Stepwise changes to a minibinder against a Streptomyces STAS domain-containing protein

The target is a STAS domain-containing protein from Streptomyces, and the sequence used may be one domain of it. STAS domains are best known from bacterial anti-sigma factor antagonists and from sulfate transporters.

Target sequence: MKKYLSARLGRQAAYRRKVCPVQASDHIPAPEGDPVAPAGRTTHKTPWLPSPGTARRLRRAGIARVLVTGCLVRVSLRGEITAREADSLAAQLRDLVQDGCRHLIVDLSEVTYLAREGAGVFFGTLRALRAVGGTLAVRGACPRSAATLHCLGMGRLAE

The modelled site is built mostly from helices. It combines the target's N-terminal stretch (M1, K3, Y4, R8, R11), a patch around A86, D87 and A90, the run from R116 to R130, and the segment from H150 to L157. It is rich in arginine, with D87 as an acidic spot and F123, L126 and L152 as greasy ones.

The binder is an 82-residue helical minibinder that meets this site mainly through its first two helices.

Starting binder sequence: MSREFEERTLNFLLYFILSMIRRGEEVDAEEYVDFWMEDFPEVTFRDMKRVTRRLLRRVEGRNARRIKKILREVLRFLEEND

This is the structural model for those sequences.
């Protein structure tokens, strides 16, 4: 135990040094406003309108909206999120991290059903974010979806 | 460790491994233990070993061989670093 705890403290310090340097100020703004451009764009905040191909891929993944502010990304899901959506959703979230997302909020307020296989997608996303010192949060889960997250040991993500 | 808490810990381990297998990714036992300790700060290495051994007994089916290999690697890490 002691050797592990010492090594973990060193890794946690290294993770903090990897956090995105463009975090403005000591607070993270609530990203509940209008949609903004995808990650990596620093220009004016305008409504993001995806191409037809992108819109199809987002719909297949269960993604209704993506709001990007620097390294912070809010992804709103809608409908049922099950094994059918899992591969597409995992790929989209992985791409966001690869494109510079460091702080990801997954909004489940429009999700009507979250299966265990759908929730399982968040393990890979959490792994990718933690590897770069980022964070994952889940918000807006209905009681049934929150119970699924809790049963998988992911209740802390939803706080 | 309570029964409810143990079941949540078991599900976390199982679904973490299943997610990695689904993506064709390797599971690093140390990285997994870091995840476990982050999300279950009250869990001891003794508790983790008990949960891991319990899963080794329960896992069946076509993925069982792959899952058990990962579980043995996790158990070895816990034993070497306890």
């Amino acid at each position: 135990m002691k050797k592990y705890l010492s090594a973990r403290l060193g890794r946690q310090a290294a993770y903090r040094r990897k956090v995105c340097p463009v975090q403005a100020s000591d607070h993270i703004p609530a990203p509940e406003g209008d949609p903004v451009a995808p990650a990596g764009r620093t220009t004016h905040k305008t409504p993001w309108l995806p191409s037809p191909g992108t819109a199809r891929r987002l719909r297949r993944a269960g993604i209704a909206r993506v709001l990007v502010t620097g390294c912070l990304v809010r992804v709103s899901l809608r409908g049922e999120i099950t094994a059918r959506e899992a591969d597409s959703l995992a790929a989209q979230l992985r791409d966001l991290v690869q494109d510079g997302c460091r702080h990801l909020i997954v909004d489940l307020s429009e999700v009507t059903y979250l299966a265990r296989e759908g929730a399982g997608v968040f393990f890979g996303t959490l792994r990718a974010l933690r590897a770069v010192g980022g964070t994952l949060a889940v918000r807006g889960a209905c009681p049934r979806s929150a119970a699924t997250l809790h049963c998988l040991g992911m209740g802390r993500l939803a706080e | 460790m309570s029964r409810e808490f143990e079941e949540r810990t078991l599900n976390f381990l199982l679904y973490f491994i299943l997610s990695m297998i689904r993506r064709g990714e390797e599971v690093d036992a140390e990285e997994y233990v870091d995840f476990w300790m982050e999300d279950f700060p009250e869990v001891t290495f003794r508790d983790m070993k008990r949960v891991t051994r319990r899963l080794l007994r329960r896992v069946e089916g076509r993925n069982a061989r792959r899952i058990k290999k990962i579980l043995r690697e996790v158990l070895r890490f816990l034993e070497e670093n306890d």

Everything below, structures and outcomes alike, is a model's prediction; none of it has been measured in an experiment. Each step is compared with the parent, meaning the best design so far.

1. The first step is R22K + D39Q + R62K. In the starting design, binder R22 on helix 1 hydrogen-bonds to the backbone of the target's A83 and forms a salt bridge with D87. Binder D39, on helix 2, pairs with the target's R130 and meets R156 through its own backbone. R62 sits in a loop away from the target. The combination is predicted to give clearly better binding, and it becomes the parent. K22 keeps the salt bridge with D87 but not the A83 bond, while Q39 only grazes L126, G153, R156 and L157. More contacts are lost than gained, so they don't explain the predicted gain.

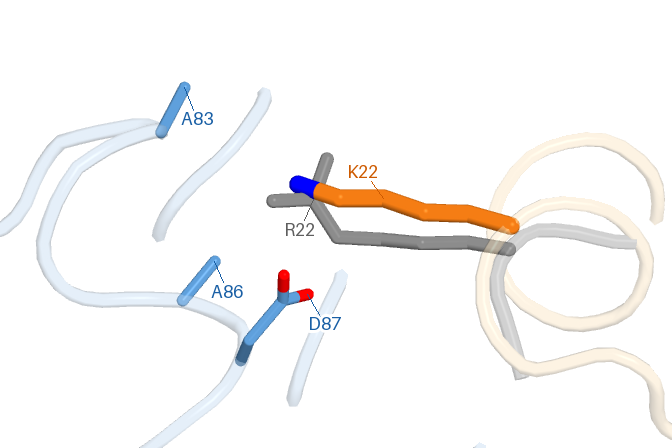
Close-up of R22K, with the old side chain in gray, the new one in orange and the target's A83, A86 and D87 in blue. These views use one predicted model apiece and draw its polar contacts as dashes; the discussion ignores those that don't recur across predictions.

2. Next comes T44Y + F77L. Binder T44 is in a loop and has no steady contact with the target; binder F77, on helix 4, packs against the target's Y4. Within the binding region, this pair is predicted to disfavor binding strongly, and the parent stays. The model no longer places the binder reliably, so there are no new contacts to read. One possible reason is that leucine lacks the aromatic ring that F77 offers Y4, though T44Y could equally be at fault.

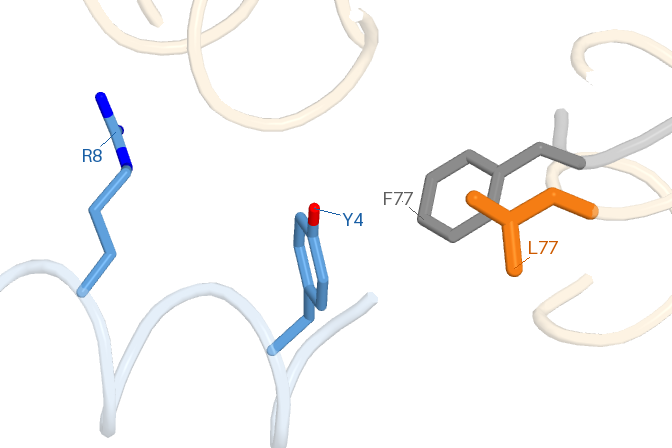
Close-up of F77L near the target's Y4 and R8.

3. This step is Y15W + E30D + E38K. Binder Y15, in the middle of helix 1, packs on the target's R116, F123 and L152. On helix 2, E30 lightly touches the target's Y4, and E38 packs on R130 and forms a salt bridge with it. The interface of the triple change is predicted to be much worse than the parent's, which is kept. The predicted pose falls apart. E38K probably contributes, since it puts a positive charge where an acid had faced an arginine, but the three changes can't be separated.

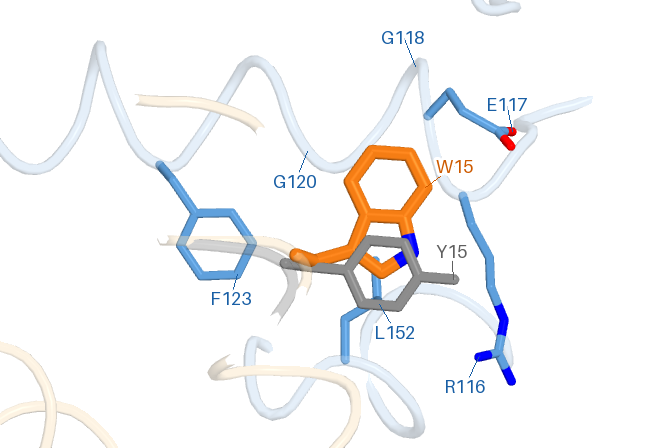
Close-up of Y15W laid onto the earlier design's pose, with the target's R116, E117, G118, G120, F123 and L152.

4. Here the changes are R8E + F35W + F45Y. Binder R8 packs on the target's H150 from helix 1, F35 on helix 2 lies against L126 and R130, and F45 on helix 3 covers M1 and Y4. In our computational screen, this combination is predicted to weaken binding severely, so the parent stands. No dependable arrangement of the complex emerges. Tryptophan is bulkier than phenylalanine and may not fit at position 35, but the other two changes are also candidates.

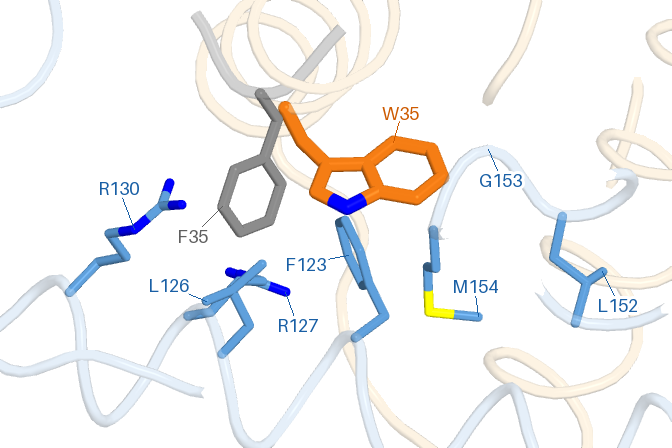
Close-up of F35W, with the target's F123, L126, R127, R130, L152, G153 and M154.

5. The next set is Y15F + E31D + M37Q. Binder Y15 again packs on the target's R116, F123 and L152. On helix 2, E31 packs on R127 and forms a salt bridge with it, while M37 packs on Y4. Relative to the parent, the set is predicted to be detrimental to binding, and heavily so; it is dropped. The model loses its grip on where the binder sits. Glutamine is more polar than methionine and may suit the face of Y4 less well, though this step cannot isolate that effect.

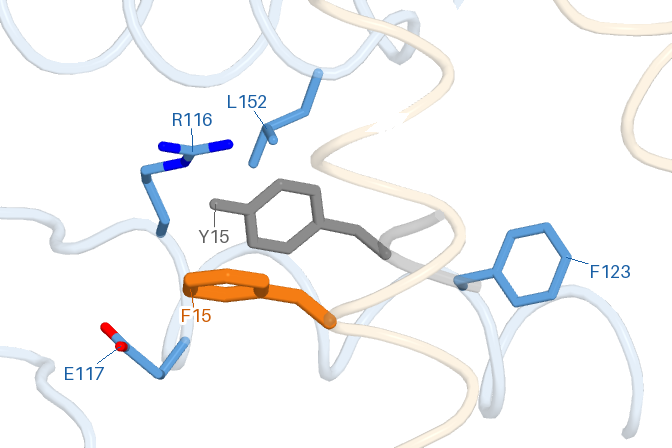
Close-up of Y15F, with the target's R116, E117, F123 and L152.

6. Now S19L + E38Q + Q39V. Binder S19, on helix 1, hydrogen-bonds to the backbone of the target's G120. E38 holds R130 by packing and a salt bridge, and Q39 makes only light contact with L126, G153, R156 and L157. The combination is predicted to impair binding badly, and the parent is unchanged. Again the model gives no trustworthy pose. E38Q removes the negative charge that faces R130, which fits the result as E38K did in step 3, but neither step tests position 38 alone.

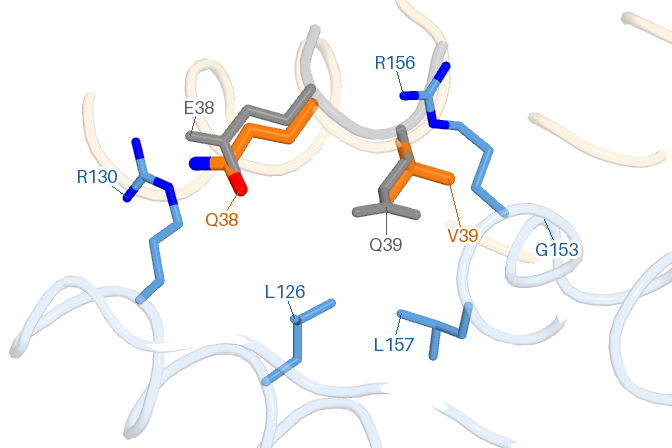
Close-up of E38Q and Q39V laid onto the earlier design's pose, with the target's L126, R130, G153, R156 and L157.

7. This step pairs E26N + F45V. Binder E26 sits in the loop after helix 1 and bonds to the target's R127 through its backbone; F45 packs on M1 and Y4. Within the binding region, the pair is predicted to have a neutral influence on binding, and the parent is kept. N26 retains the backbone bond, as might be expected when the side chain isn't making it. V45 gives up M1 and Y4 and just brushes L5, so F45's contacts seem to matter little here.

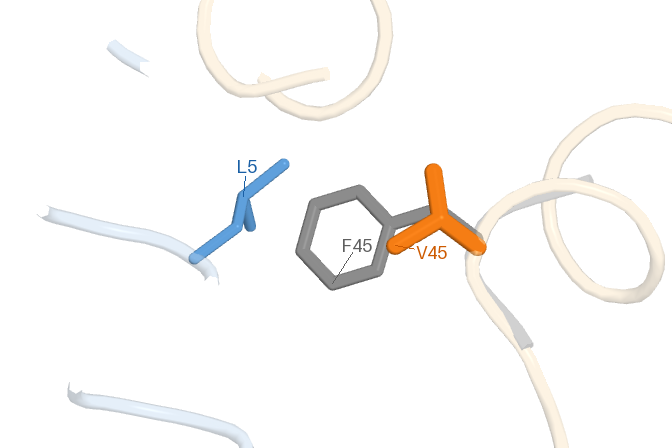
Close-up of F45V, with the old binder laid onto the new pose and the target's L5 shown.

8. The changes are S19Q + M37L. Binder S19 still hydrogen-bonds to the backbone of the target's G120, and M37 packs on Y4. The interface of this pair is predicted to be far better than the parent's, so both changes are carried forward. Q19 trades the hydrogen bond for packing on G120 and F123, and L37 packs on R8 as well as Y4. Elsewhere, binder E30 now packs on R11, while M20 loses its packing on R127. The longer glutamine probably covers more of the target, but the credit can't be divided between the two changes.

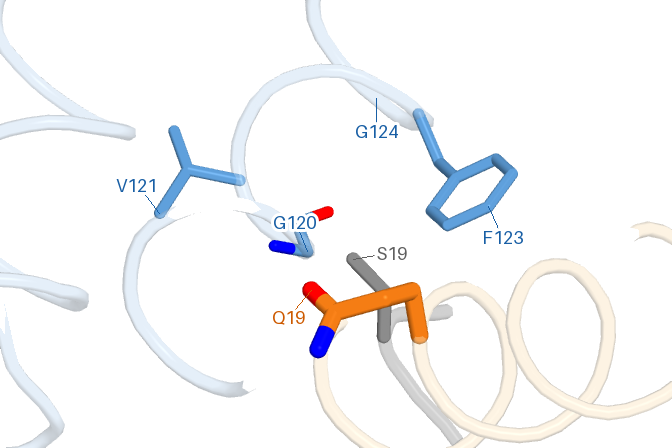
Close-up of S19Q, with the target's G120, V121, F123 and G124.

9. L10I + F40H follows. Binder L10 is on helix 1 without steady target contact, and F40, in the loop after helix 2, packs on the target's G153. In our computational screen, the pair is predicted to weaken binding by a wide margin, and the parent remains. The binder's placement becomes unreliable. Histidine is more polar than phenylalanine and may pack less well there, but L10I is an equally open suspect.

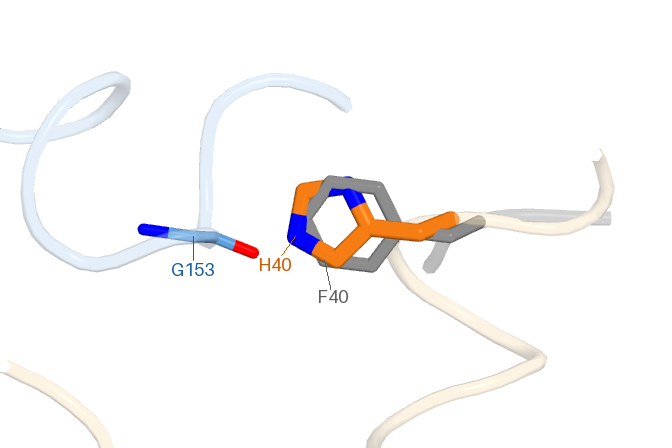
Close-up of F40H beside the target's G153.

10. R46E + R66K alters two binder residues, on helices 3 and 4, that have no steady contact with the target. The pair is predicted to be neutral for binding, relative to the parent, which is retained. Neither new side chain reaches the target. The salt bridge between binder R23 and the target's D87 is no longer seen, yet the predicted outcome hardly moves. Distance from the interface is the likely reason that these two swaps are tolerated.

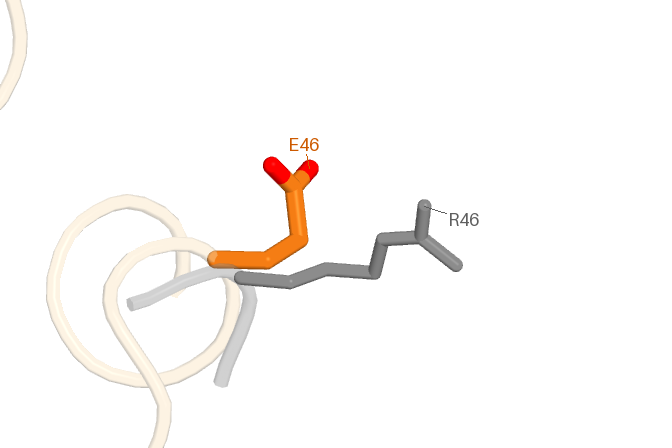
Close-up of R46E, with no target residue close enough to be drawn.

11. L10I + R46E brings back two changes already seen in other company. Neither parent residue touches the target steadily. Together they are predicted to impair binding, and by a lot, so the parent holds. Both new side chains also stay clear of the target. Binder F16 and M20 gain packing on R127 while V27 loses it, which doesn't explain so large a drop. Because R46E is tolerated in step 10, suspicion leans toward L10I.

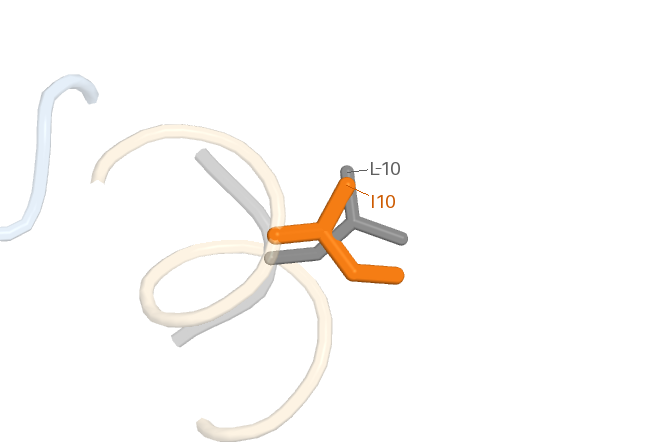
Close-up of L10I, with no target residue close enough to be drawn.

12. Next is T9Q + R66K + I70V, with T9 on helix 1 and the other two on helix 4. None has steady contact with the target in the parent. Though they lie outside the direct contacts, the three together are predicted to disfavor binding strongly, and they are not kept. The new side chains make no steady contact either. Binder M20 gains packing on R127, and R23 loses its salt bridge with D87, but the same loss is harmless in step 10. The contacts leave this result unexplained.

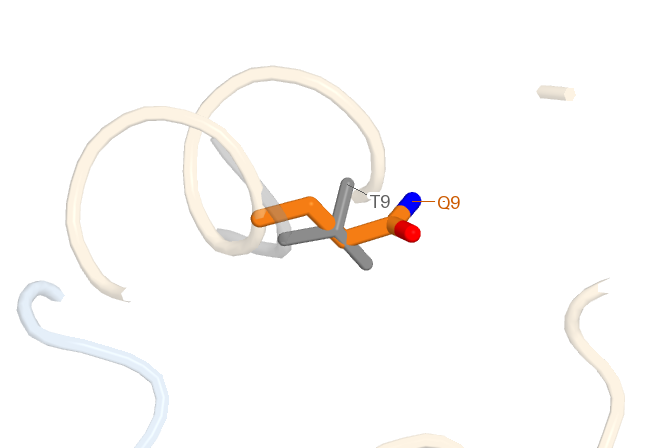
Close-up of T9Q, with no target residue close enough to be drawn.

13. Y15V + Q19S + K22R changes three helix 1 positions, returning two of them to their starting residues. In the parent, binder Y15 hydrogen-bonds to the target's R116 and packs on F123 and L152, Q19 packs on G120 and F123, and K22 pairs with D87. The interface of this triple is predicted to be much worse than the parent's, which stays in place. No reliable pose survives. Since S19 and R22 sit together in the well-placed starting design, Y15V is the likelier culprit: valine is small and has no aromatic ring.

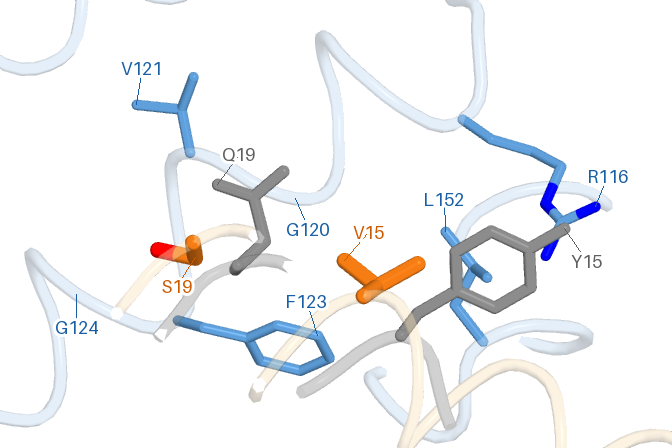
Close-up of Y15V and Q19S, with the target's R116, G120, V121, F123, G124 and L152.

14. F16E + P41D follows. Binder F16 packs on the target's F123 from helix 1, and P41, in the loop after helix 2, packs on R156. In our computational screen, the pair is predicted to weaken binding drastically, and the parent is kept. The complex can't be placed with any assurance. F16E probably hurts by setting a charged group against the greasy F123, although P41D is not tested separately.

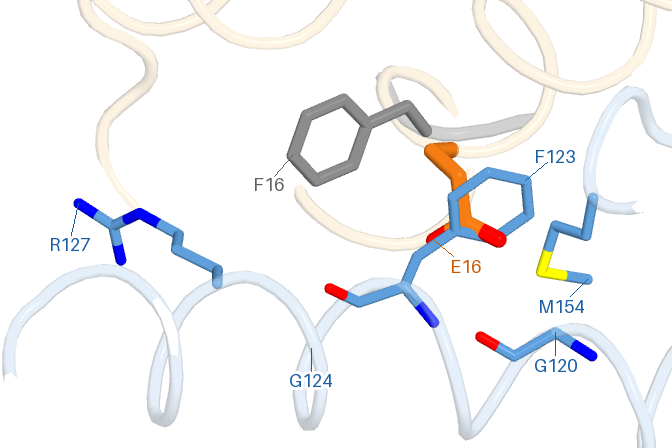
Close-up of F16E laid onto the earlier design's pose, with the target's G120, F123, G124, R127 and M154.

15. M20F + R23E + D34V spans both main helices. Binder M20 skims the target's F123, G124 and R127. R23 hydrogen-bonds to the backbone of A86 and forms a salt bridge with D87. D34 bonds to Y4 and pairs with R11 and R130. Relative to the parent, the triple is predicted to be detrimental to binding, by a large margin, and is set aside. F20 does pack on G124 and R127, but E23 only grazes R94 and G124, and V34 barely meets R130. The likely reason is lost charge pairing, at position 23, position 34 or both.

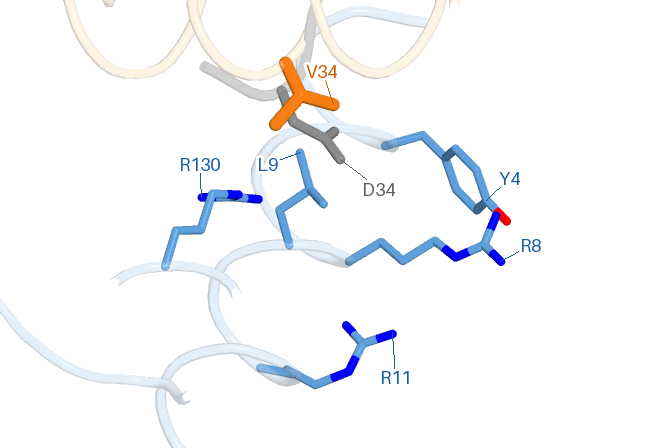
Close-up of D34V, with the target's Y4, R8, L9, R11 and R130.

The best design overall is the one from step 8. It carries R22K, D39Q, R62K, S19Q and M37L, and is predicted to bind far better than the starting design.

Final binder sequence: MSREFEERTLNFLLYFILQMIKRGEEVDAEEYVDFWLEQFPEVTFRDMKRVTRRLLRRVEGKNARRIKKILREVLRFLEEND

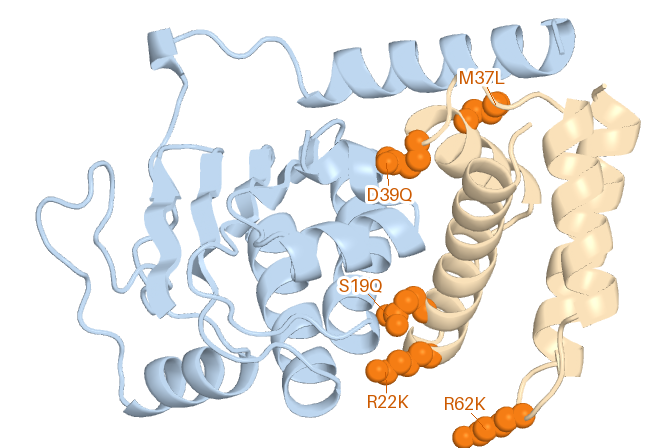
The whole final complex, with the target in pale blue, the binder in pale orange and the side chains that differ from the start as orange spheres.

What does this target want from a binder? The predictions favor a first helix that sets aromatic side chains against F123 and its neighbors. Y15 looks particularly demanding: tryptophan, phenylalanine and valine all appear in failed combinations, though never alone. F16 likewise seems to need a greasy ring rather than a charge. At position 19, glutamine belongs to the best design, while leucine appears only in a failed one. Positions 22 and 23 call for basic residues near D87, and lysine or arginine can serve at 22.

The second helix should present acids to the target's arginines: E30 and D34 to R11, E31 to R127, and D34 and E38 to R130. Steps that neutralize, reverse or shorten these acids all fare badly, always alongside other changes. Between them, F35 and L37 supply greasy contact, and leucine at 37 is part of the largest predicted gain.

The predictions also advise against treating residues without target contact as free to change. L10I is present in two poor combinations, and T9Q with I70V in another, for reasons the contacts don't show. Positions 26, 45, 46 and 66 look more forgiving, at least for the swaps in steps 7 and 10.